# Mutating an antibody Fv against OHCU decarboxylase

The target was 2-oxo-4-hydroxy-4-carboxy-5-ureidoimidazoline (OHCU) decarboxylase from Ditrysia.

Target sequence: MSFLLTYTMSFLLNISQVNALSDERFEYVFRNVIELYPAAAIEVGKKRPFNNSTELCAAFDNYLEELSTAEKNKVFKFHPDLAGKISQMGELTPESTKEQNSAGLNQLNSEQKSLINHYNESYKEKFGFPFIVCARENKVASILEGLQIRLKNSSFQEYQTALNEVKKICRYRIYDIVDEN

Starting Fv, numbered sequentially along each chain: VH: EVQLVESGGGLVQPGGSLRLSCVASGLTDSYGRRSWVRQAPGKGLEWVSAIYSSIDETYYSDSVKGRFTISRDSSMNTLYLQMDSLRVEDTAVYFCARRENVPDGNPPYFDEMSAYWGQGTLVTVSS VL: QSVVTQPPSVSAAPGQKVTISCSGGSFPDNFDFVSWYQQLPGTAPKLLIYDDEERRSGIPDRFSGSKSGTSATLDITGLQTGDEADYYCGTKDDEENFYVFGGGTKLTVL

Folding the sequences together gives this model.
């Protein structure tokens, strides 16, 4: 062996490739598009073939909408706190790590850490599930502002808002895997 | 292990006052909704009052509003119920209760959601 | 305050199944989560089920909860004489941010 030529390419699947995956490969590839909730990938995989990536995203959206209130609550509770204990321990999933880093949550000073911890706990005390926001669309300042505003909402409003944010997170994660076209 | 111990119950005349205490031990943090719940002899459970400790928001049932005051100390180990203008219908065993917040992180933390109850303290209001 | 209704009593023989209902109050198909409590004679209540269907650690799987429409249920299978107790549902009342208990159900095991 005179040399080993290696390169790593990151490329996206098109919808035909998604449809052609074995059941096991689909379930594995999409296992965390809904955070720590692989049942979604199992069920959405059964609805193949899809005509385009928009239909794939809609299938995950519909899966979320059809969950019972208890199942939706479970989905919410699987999300980590923003800049929480699990983040500080380096135990976030790769997807959550990328998302929290994109918002700058890995670069908080001690005052910001204390403040976000207080707001995270206050939100959970009031609503019974973690504060969920699409971190890819946000920065530290907008996250802190969002926490304060949303603490004043009704439980019904926060249930619906949290579900919409889960859908956004899911869509971004799908497009990390699948070509948008 | 978290333990809750109520005290301050006793016999009091109508119009009198009592202050109940609930001392918690084994706590890991100061968060979690705290409540008083009562049970009149031979009756069901009745929610009395709650406090969201992190935001100091207090709530009262209509039956006690204006007469009872929930509070906590700065150490966050003790919950209080100040009971004024007591009536015969306030006769009950009074329990304190506490619900933990949802823990951060992966499924093992979600496998153990706990709520804690004290043993209760008897309040008797009679002439 | 909202009224939450439970049957006043239920009974079944050992080994059978019983269902206890909880309805009214703030149980539309929204996020007013239901808890279930067991109170043995002379003791404090004990949490069995939280968030509609989640068993507290150490509660056997013959206890199960569910919620549909405007009602919630506690199912107890494989009844044992030690299950004889009062059972309460409880939920947050979103309109007034109150907590409310059902009236309680006395379970008699034959």
């Amino acid at each position: 062996m005179s040399f080993l030529l290696t390169y790593t390419m990151s490329f996206l699947l098109n919808i035909s490739q998604v449809n052609a995956l074995s059941d096991e490969r689909f379930e594995y590839v999409f296992r965390n598009v809904i955070e720590l909730y692989p049942a979604a990938a199992i069920e959405v995989g059964k609805k193949r073939p899809f005509n385009n990536s928009t239909e794939l995203c809609a299938a995950f959206d519909n899966y979320l909408e059809e969950l019972s209130t208890a199942e939706k609550n479970k989905v919410f509770k699987f999300h980590p706190d923003l800049a929480g204990k699990i983040s500080q321990m380096g135990e976030l999933t790769p997807e959550s790590t990328k998302e929290q880093n994109s918002a700058g949550l890995n670069q908080l000073n001690s005052e910001q850490k204390s403040l976000i911890n207080h707001y995270n706990e206050s939100y959970k005390e009031k609503f019974g599930f973690p504060f969920i926001v699409c971190a890819r669309e946000n920065k530290v300042a907008s996250i802190l502002e969002g926490l304060q505003i949303r603490l004043k909402n009704s439980s019904f409003q926060e249930y619906q808002t949290a579900l919409n944010e889960v859908k956004k997170i899911c869509r971004y994660r799908i497009y990390d895997i699948v070509d948008e076209n | 292990e978290v333990q809750l111990v109520e005290s301050g119950g006793g016999l009091v005349q109508p119009g009198g006052s009592l202050r109940l205490s609930c001392v918690a031990s084994g706590l890991t943090d100061s968060y979690g909704r705290r409540s008083w719940v009562r049970q009149a002899p031979g009756k069901g459970l009745e929610w009395v009052s709650a406090i969201y400790s992190s935001i100091d928001e207090t709530y009262y049932s209509d039956s006690v509003k204006g007469r009872f005051t929930i509070s906590r100390d700065s150490s966050m180990n003790t919950l209080y119920l100040q009971m004024d203008s007591l009536r015969v219908e306030d006769t009950a065993v009074y329990f304190c209760a506490r619900r933990e917040n949802v823990p951060d992180g992966n499924p093992p933390y979600f496998d153990e959601m706990s709520a804690y109850w004290g043993q209760g303290t008897l309040v008797t209001v009679s002439s | 305050q909202s009224v939450v209704t439970q049957p006043p009593s239920v009974s079944a023989a050992p080994g059978q199944k019983v269902t206890i209902s909880c309805s009214g109050g703030s149980f539309p198909d929204n996020f007013d989560f239901v808890s279930w409590y067991q109170q043995l004679p002379g003791t404090a209540p004990k949490l069995l089920i939280y968030d509609d269907e989640e068993r507290r650690s150490g509660i056997p799987d013959r206890f199960s909860g569910s919620k549909s429409g405007t009602s919630a249920t506690l199912d107890i299978t494989g009844l044992q004489t030690g299950d004889e107790a009062d059972y309460y549902c409880g939920t947050k009342d979103d309109e007034e941010n109150f907590y409310v208990f059902g009236g309680g159900t006395k379970l008699t095991v034959l």

All structures and binding effects here were computed, not observed experimentally.

## 1. VH Y31W/VH D104S/VL F33G

Once these mutations were introduced, the Fv became a much weaker predicted binder. VH Tyr31 had rested against the target's Glu121, and VL Phe33 against its Asn73. VH Asp104 had hydrogen-bonded to the target backbone at Asp81, Lys85 and Ile86. The candidate could not be placed reliably, and no single mutation could be blamed.

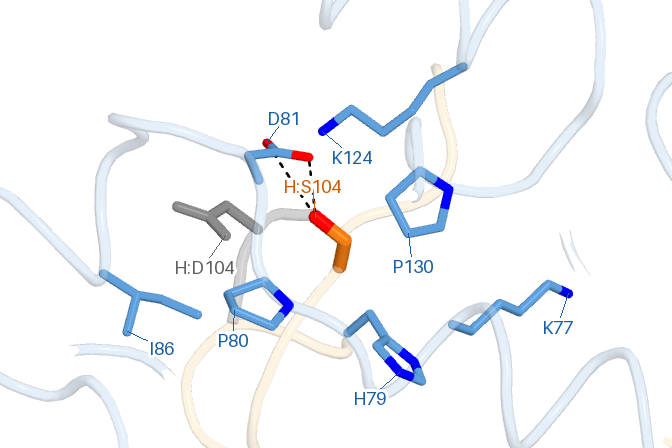
VH D104S near the target's Asp81 and Ile86, with the old side chain gray, the new one orange and target residues blue. The close-ups each come from a single predicted structure, whose polar contacts are dashed; the text follows the consensus of the predictions, so the two can differ.

## 2. VL E95R

VL E95R, compared with the reference (still the starting Fv), was predicted to preserve affinity. Neither side chain touched the target consistently, which probably explained why the charge reversal was tolerated. It was not kept.

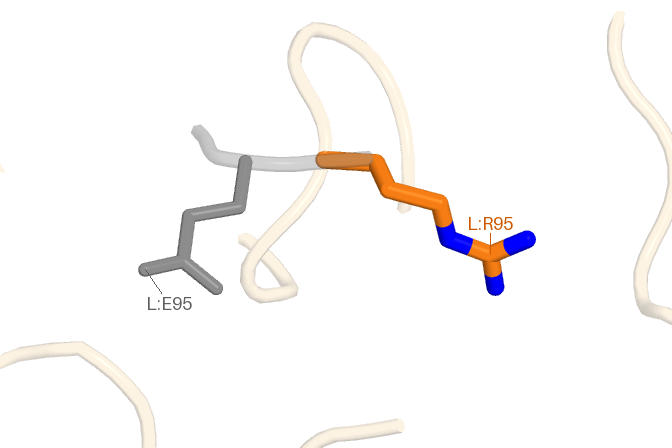
VL E95R, with no target residue close enough to draw.

## 3. VH G32K

VH G32K was annotated as probably a far worse binder. The CDR-H1 glycine had only grazed the target's Glu125, and lysine left the binding mode uncertain. A salt bridge might have seemed within reach, but the loop may have needed glycine's small size or backbone freedom.

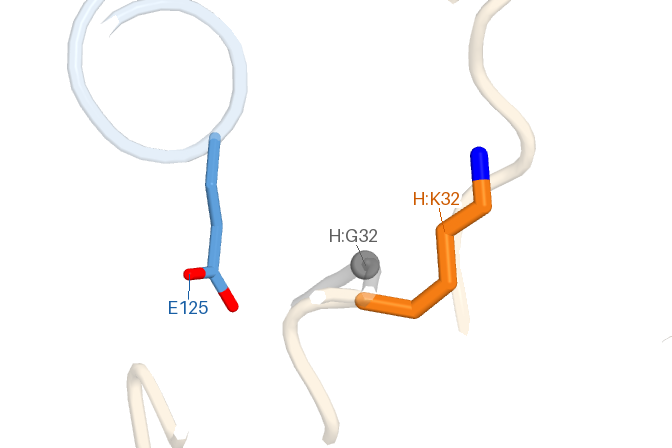
VH G32K beside the target's Glu125.

## 4. VL D94L

The modelled interface after VL D94L was plausibly as stable as before. Leucine gave up aspartate's hydrogen bond to the target's Ser155 and lay against Ser155, Phe156 and Tyr159, while VL Phe31 lost that tyrosine. Gains and losses apparently cancelled, and the reference stayed.

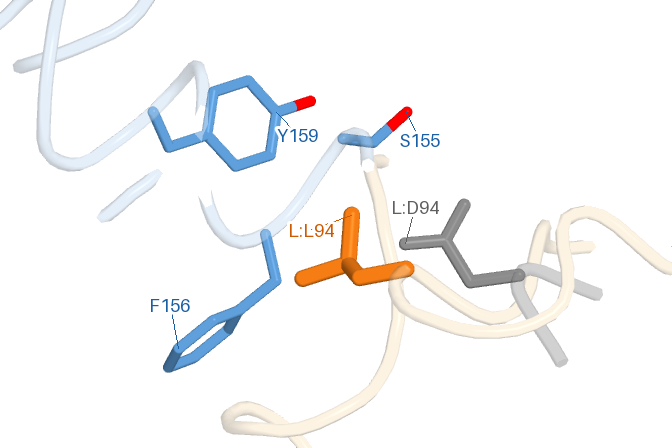
VL D94L with the target's Ser155, Phe156 and Tyr159.

## 5. VL F33Y

Against the reference, the VL F33Y variant was predicted to bind far more weakly. Tyrosine kept phenylalanine's contact with the target's Asn73, added a hydrogen bond to it and reached Thr69. These apparent gains did not explain the drop.

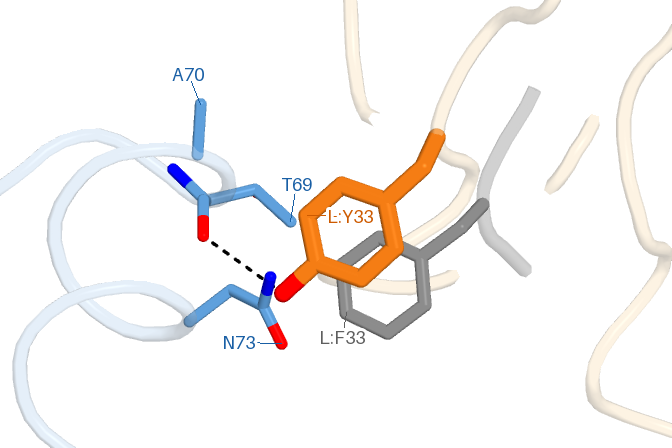
VL F33Y with the target's Thr69, Ala70 and Asn73.

## 6. VH G32R

Set against the reference, VH G32R showed greatly inferior predicted binding. As with lysine, replacing the glycine beside the target's Glu125 gave no trustworthy complex. Long, positive side chains seemed unsuitable here, although smaller ones went untested.

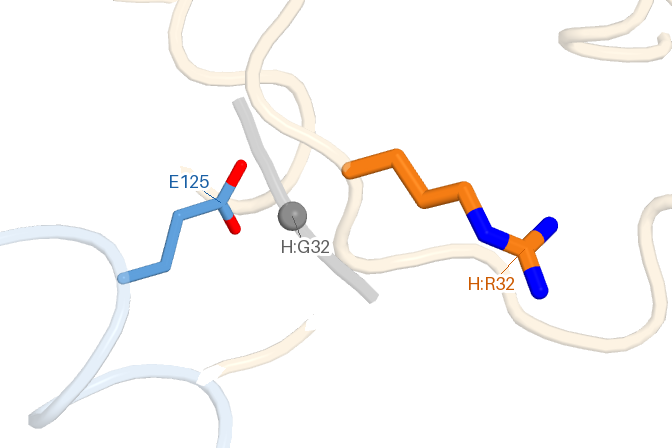
VH G32R beside the target's Glu125.

## 7. VH Y52V/VH F110K/VL E95R

With these mutations in place, the Fv became a tighter predicted binder and the new reference. VH Val52 kept tyrosine's contact with the target's Glu125 and added Lys126, which VH Arg33 and VH Glu57 now also engaged. The smaller residue may have let CDR-H2 settle closer.

VH Lys110 lost phenylalanine's contacts with the target's Lys77 and Phe78, and VL Arg95 stayed out of contact. Since VL E95R alone had been neutral, the VH mutations were likelier causes, but neither was isolated.

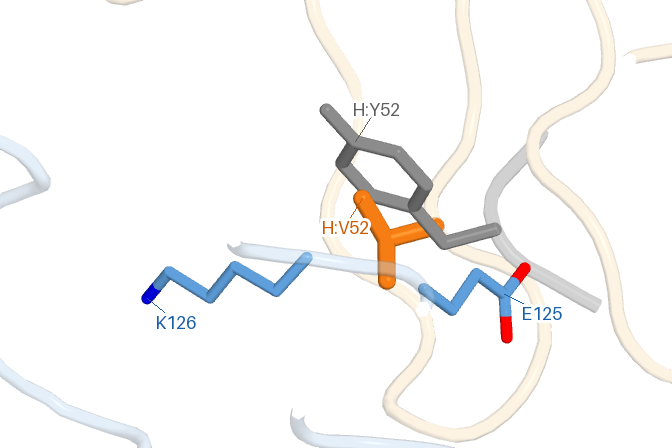
VH Y52V with the target's Glu125 and Lys126.

## 8. VH V52T

Compared with the new reference, VH V52T was predicted to reduce affinity sharply. Threonine still touched the target's Glu125 but lost Lys126, and VH Tyr31 lost its hold on the target's His118. Threonine is about valine's size, with a hydroxyl replacing a methyl, so the site probably favored a nonpolar surface against the lysine's hydrocarbon stem.

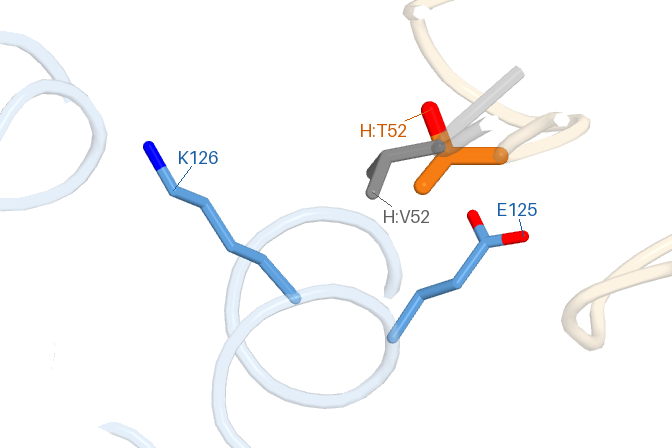
VH V52T with the target's Glu125 and Lys126.

## 9. VH S54K/VH Y59W

This pair was judged, by prediction, probably a much worse binder. VH Ser54 had hydrogen-bonded to the target's Ser122 and Glu125, while VH Tyr59 had only brushed its Lys126. No dependable arrangement emerged. Losing serine's short-range bonds was a plausible cause, though the bulkier tryptophan could have contributed.

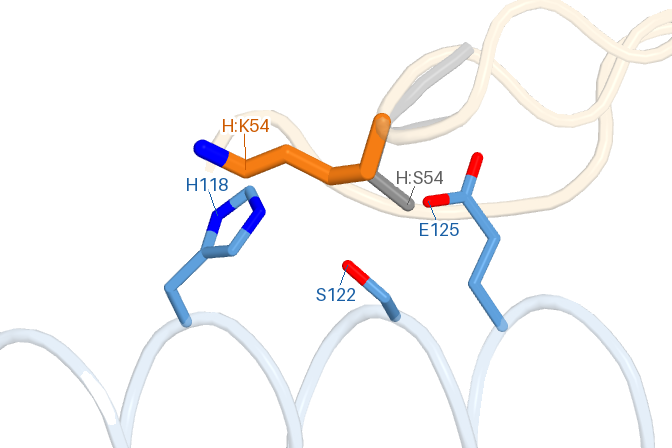
VH S54K with the target's His118, Ser122 and Glu125.

## 10. VH I55Y/VH N101K

After these mutations, the modelled interface was plausibly far less stable. VH Ile55 had lightly touched the target's Ser122, Lys126 and Leu151. VH Asn101 had hydrogen-bonded to the target's Glu121 and the backbone at Glu121 and Glu125. The candidate's placement was uncertain, perhaps because lysine could not reproduce the amide's bonds or tyrosine did not fit.

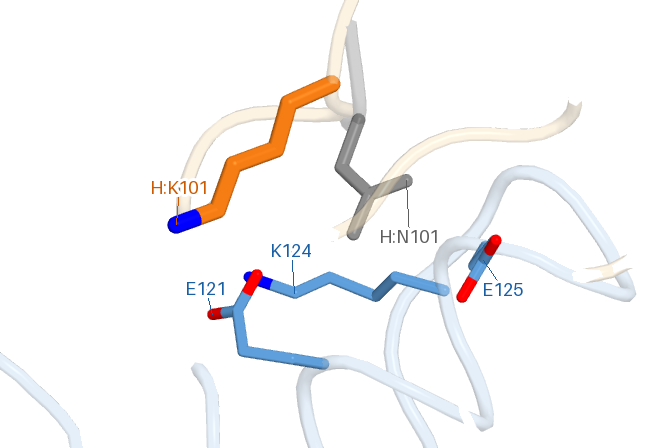
VH N101K with the target's Glu121, Lys124 and Glu125.

## 11. VH E57D/VL D94L

This variant was predicted to bind more tightly than the reference, and replaced it. VH Asp57 kept glutamate's salt bridge to the target's Lys126 while shedding its packing contact. VL Leu94 retained contact with the target's Ser155 and took over Tyr159 from VL Phe31. VL D94L had been neutral in the starting Fv, so the gain could have come from the shorter acid, the combination or the changed background.

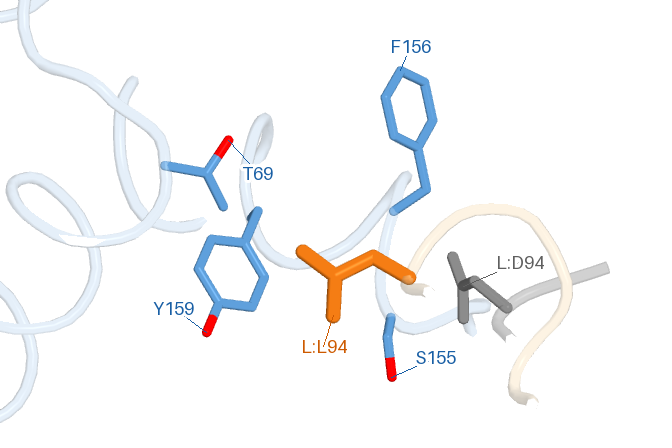
VL D94L with the target's Thr69, Ser155, Phe156 and Tyr159.

## 12. VH P103W

Set against the reference, VH P103W showed superior predicted binding and was carried forward. The CDR-H3 proline had barely reached the target's Lys85, whereas tryptophan lay against Pro80, Asp81, Lys124 and Pro130. Its broad ring probably covered underused surface, with the prolines and lysine stem offering nonpolar partners. This gain belonged to a single mutation.

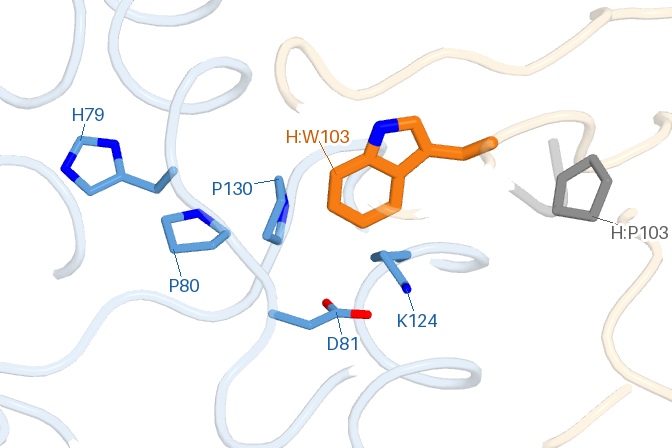
VH P103W with the target's Pro80, Asp81, Lys124 and Pro130.

## 13. VH I55Q/VH G105F

Once this pair was introduced, the Fv became a weaker predicted binder. VH Gln55 traded isoleucine's contact with the target's Lys126 for Ser122 and Leu151. VH Phe105 met the target's Lys85, where glycine had skimmed Ile86. Meanwhile, VH Trp103 lost the target's Asp81 and Lys124, so the new contacts may have displaced more useful ones.

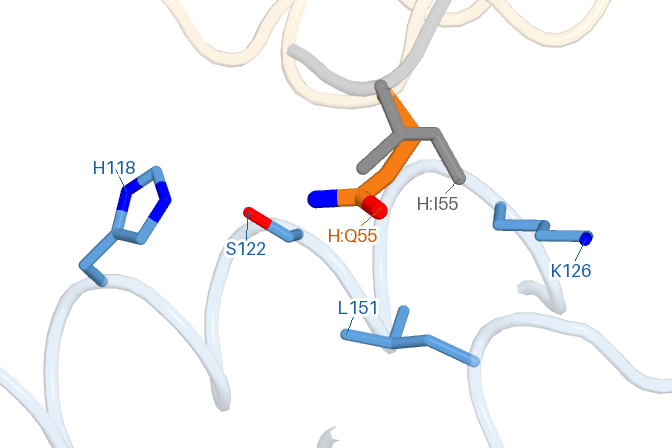
VH I55Q with the target's Ser122, Lys126 and Leu151.

## 14. VH Y109D

VH Y109D, compared with the reference, was predicted to reduce affinity greatly. By now the tyrosine lay against the target's Lys77, Lys124, Gly128, Phe129 and Pro130, and made a backbone hydrogen bond with Lys77. Aspartate held none of these, and VH Trp103 shifted its contacts toward the target's Lys77. Despite the lysines, this patch seemed to favor a ring over an acid.

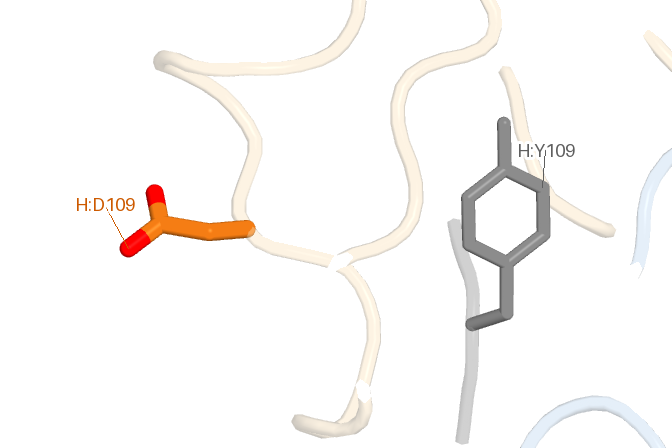
VH Y109D, with the old binder overlaid on the new pose and no target residue close enough to draw.

## 15. VH P107S/VL D29N/VL K92F

This combination was rated, by prediction, probably a far worse binder. VH Ser107 lost proline's contacts with the target's Leu36, Phe78, Pro80 and Ile86. VL Asn29 lost aspartate's contact with the target's Ser68 and backbone bonds to Thr69 and Ala70. VL residue 92 remained marginal, and the whole Fv shifted. Removing a rigid, nonpolar residue from a hydrophobic patch was a plausible cause, but was not isolated.

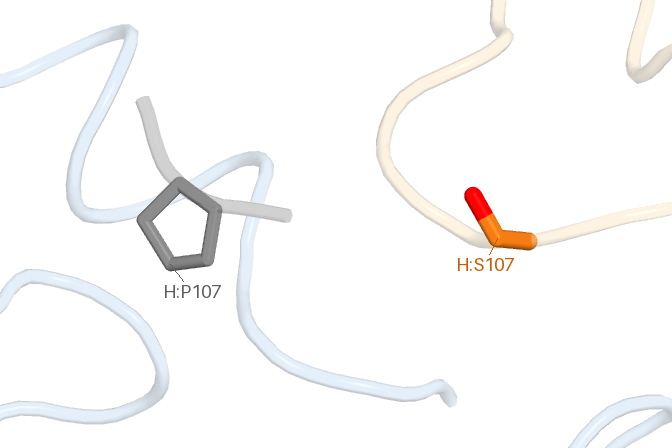
VH P107S, with the old binder overlaid on the new pose and no target residue close enough to draw.

## 16. VH S30T

The modelled interface after VH S30T was plausibly as stable as before. Serine had only grazed the target's Glu125, and threonine made no lasting contact, suggesting a peripheral position. VL Asp32 lost its hydrogen bond to the target's Asn73 without evident cost. The reference stayed.

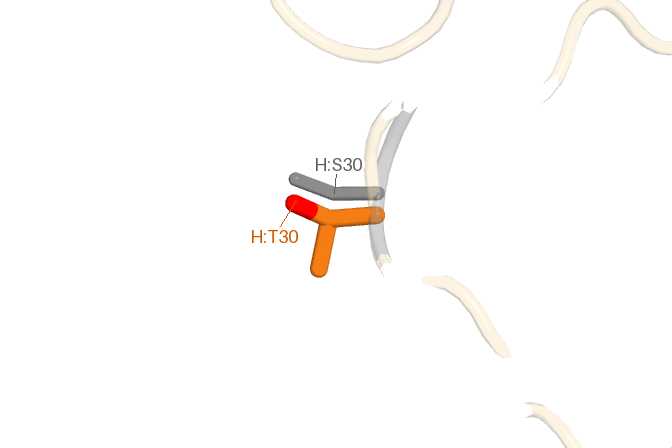
VH S30T, with no target residue close enough to draw.

## 17. VH Y109G/VL D29N

Against the reference, this variant was predicted to bind more weakly. VH Gly109 lost all of tyrosine's contacts, and nearby CDR-H3 residues lost contacts with the target's Lys77, Phe78 and Asp81. This time VL Asn29 kept aspartate's contacts, pointing to the missing ring as the likelier cause. The drop was smaller than with VH Y109D, perhaps because glycine introduced no charge.

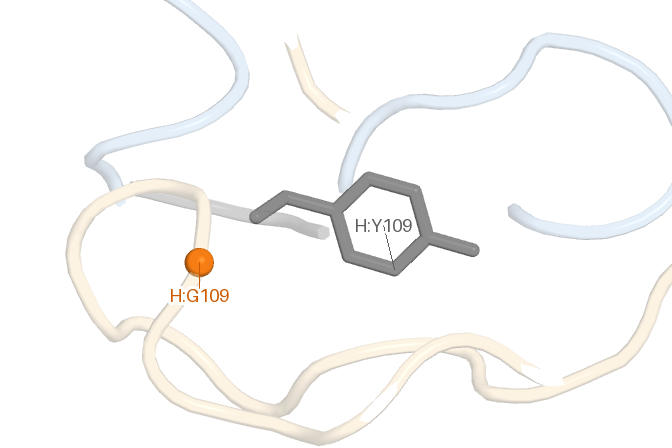
VH Y109G, with the old binder overlaid on the new pose and no target residue close enough to draw.

## The best design and what the predictions favored

Candidate 12 was best overall, carrying VH Y52V/E57D/P103W/F110K and VL D94L/E95R. It was predicted to bind far better than the starting Fv, with a confidently modelled interface.

Final sequence: VH: EVQLVESGGGLVQPGGSLRLSCVASGLTDSYGRRSWVRQAPGKGLEWVSAIVSSIDDTYYSDSVKGRFTISRDSSMNTLYLQMDSLRVEDTAVYFCARRENVWDGNPPYKDEMSAYWGQGTLVTVSS VL: QSVVTQPPSVSAAPGQKVTISCSGGSFPDNFDFVSWYQQLPGTAPKLLIYDDEERRSGIPDRFSGSKSGTSATLDITGLQTGDEADYYCGTKDLRENFYVFGGGTKLTVL

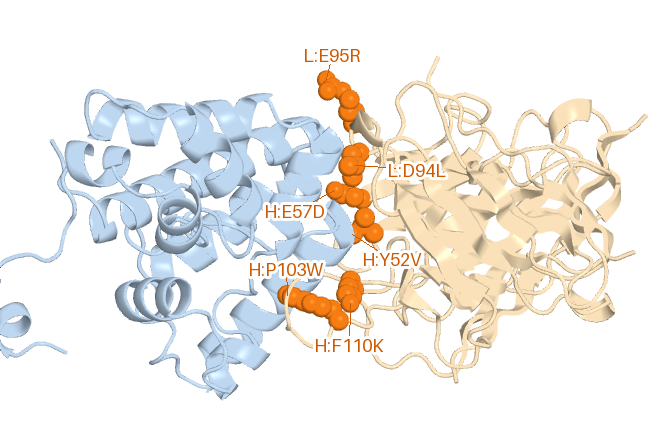
The final complex, with the target pale blue, the binder pale orange and side chains differing from the start as orange spheres.

The predictions favored ring-shaped side chains in CDR-H3. VH Trp103 and VH Tyr109 covered the target's Lys124 and Pro130 and their surroundings, and each was supported by a single mutation. VH Pro107 met the target's hydrophobic Leu36, Phe78, Pro80 and Ile86, though it was only tested in combination.

Along the target's Glu121 to Lys126 stretch, the favored design paired short hydrogen-bonding residues, VH Ser54 and VH Asn101, with nonpolar VH Val52 and VH Ile55 and a salt bridge from VH Asp57. On the other side, VL Asp32 paired with the target's Lys77, and VL Leu94 lay against its Tyr159.

The predictions disfavored long positive side chains at VH 32, threonine at VH 52, loss of the ring at VH 109 and tyrosine at VL 33. Placing an opposite charge near a charged target residue, or adding a hydrogen bond, was not enough on its own.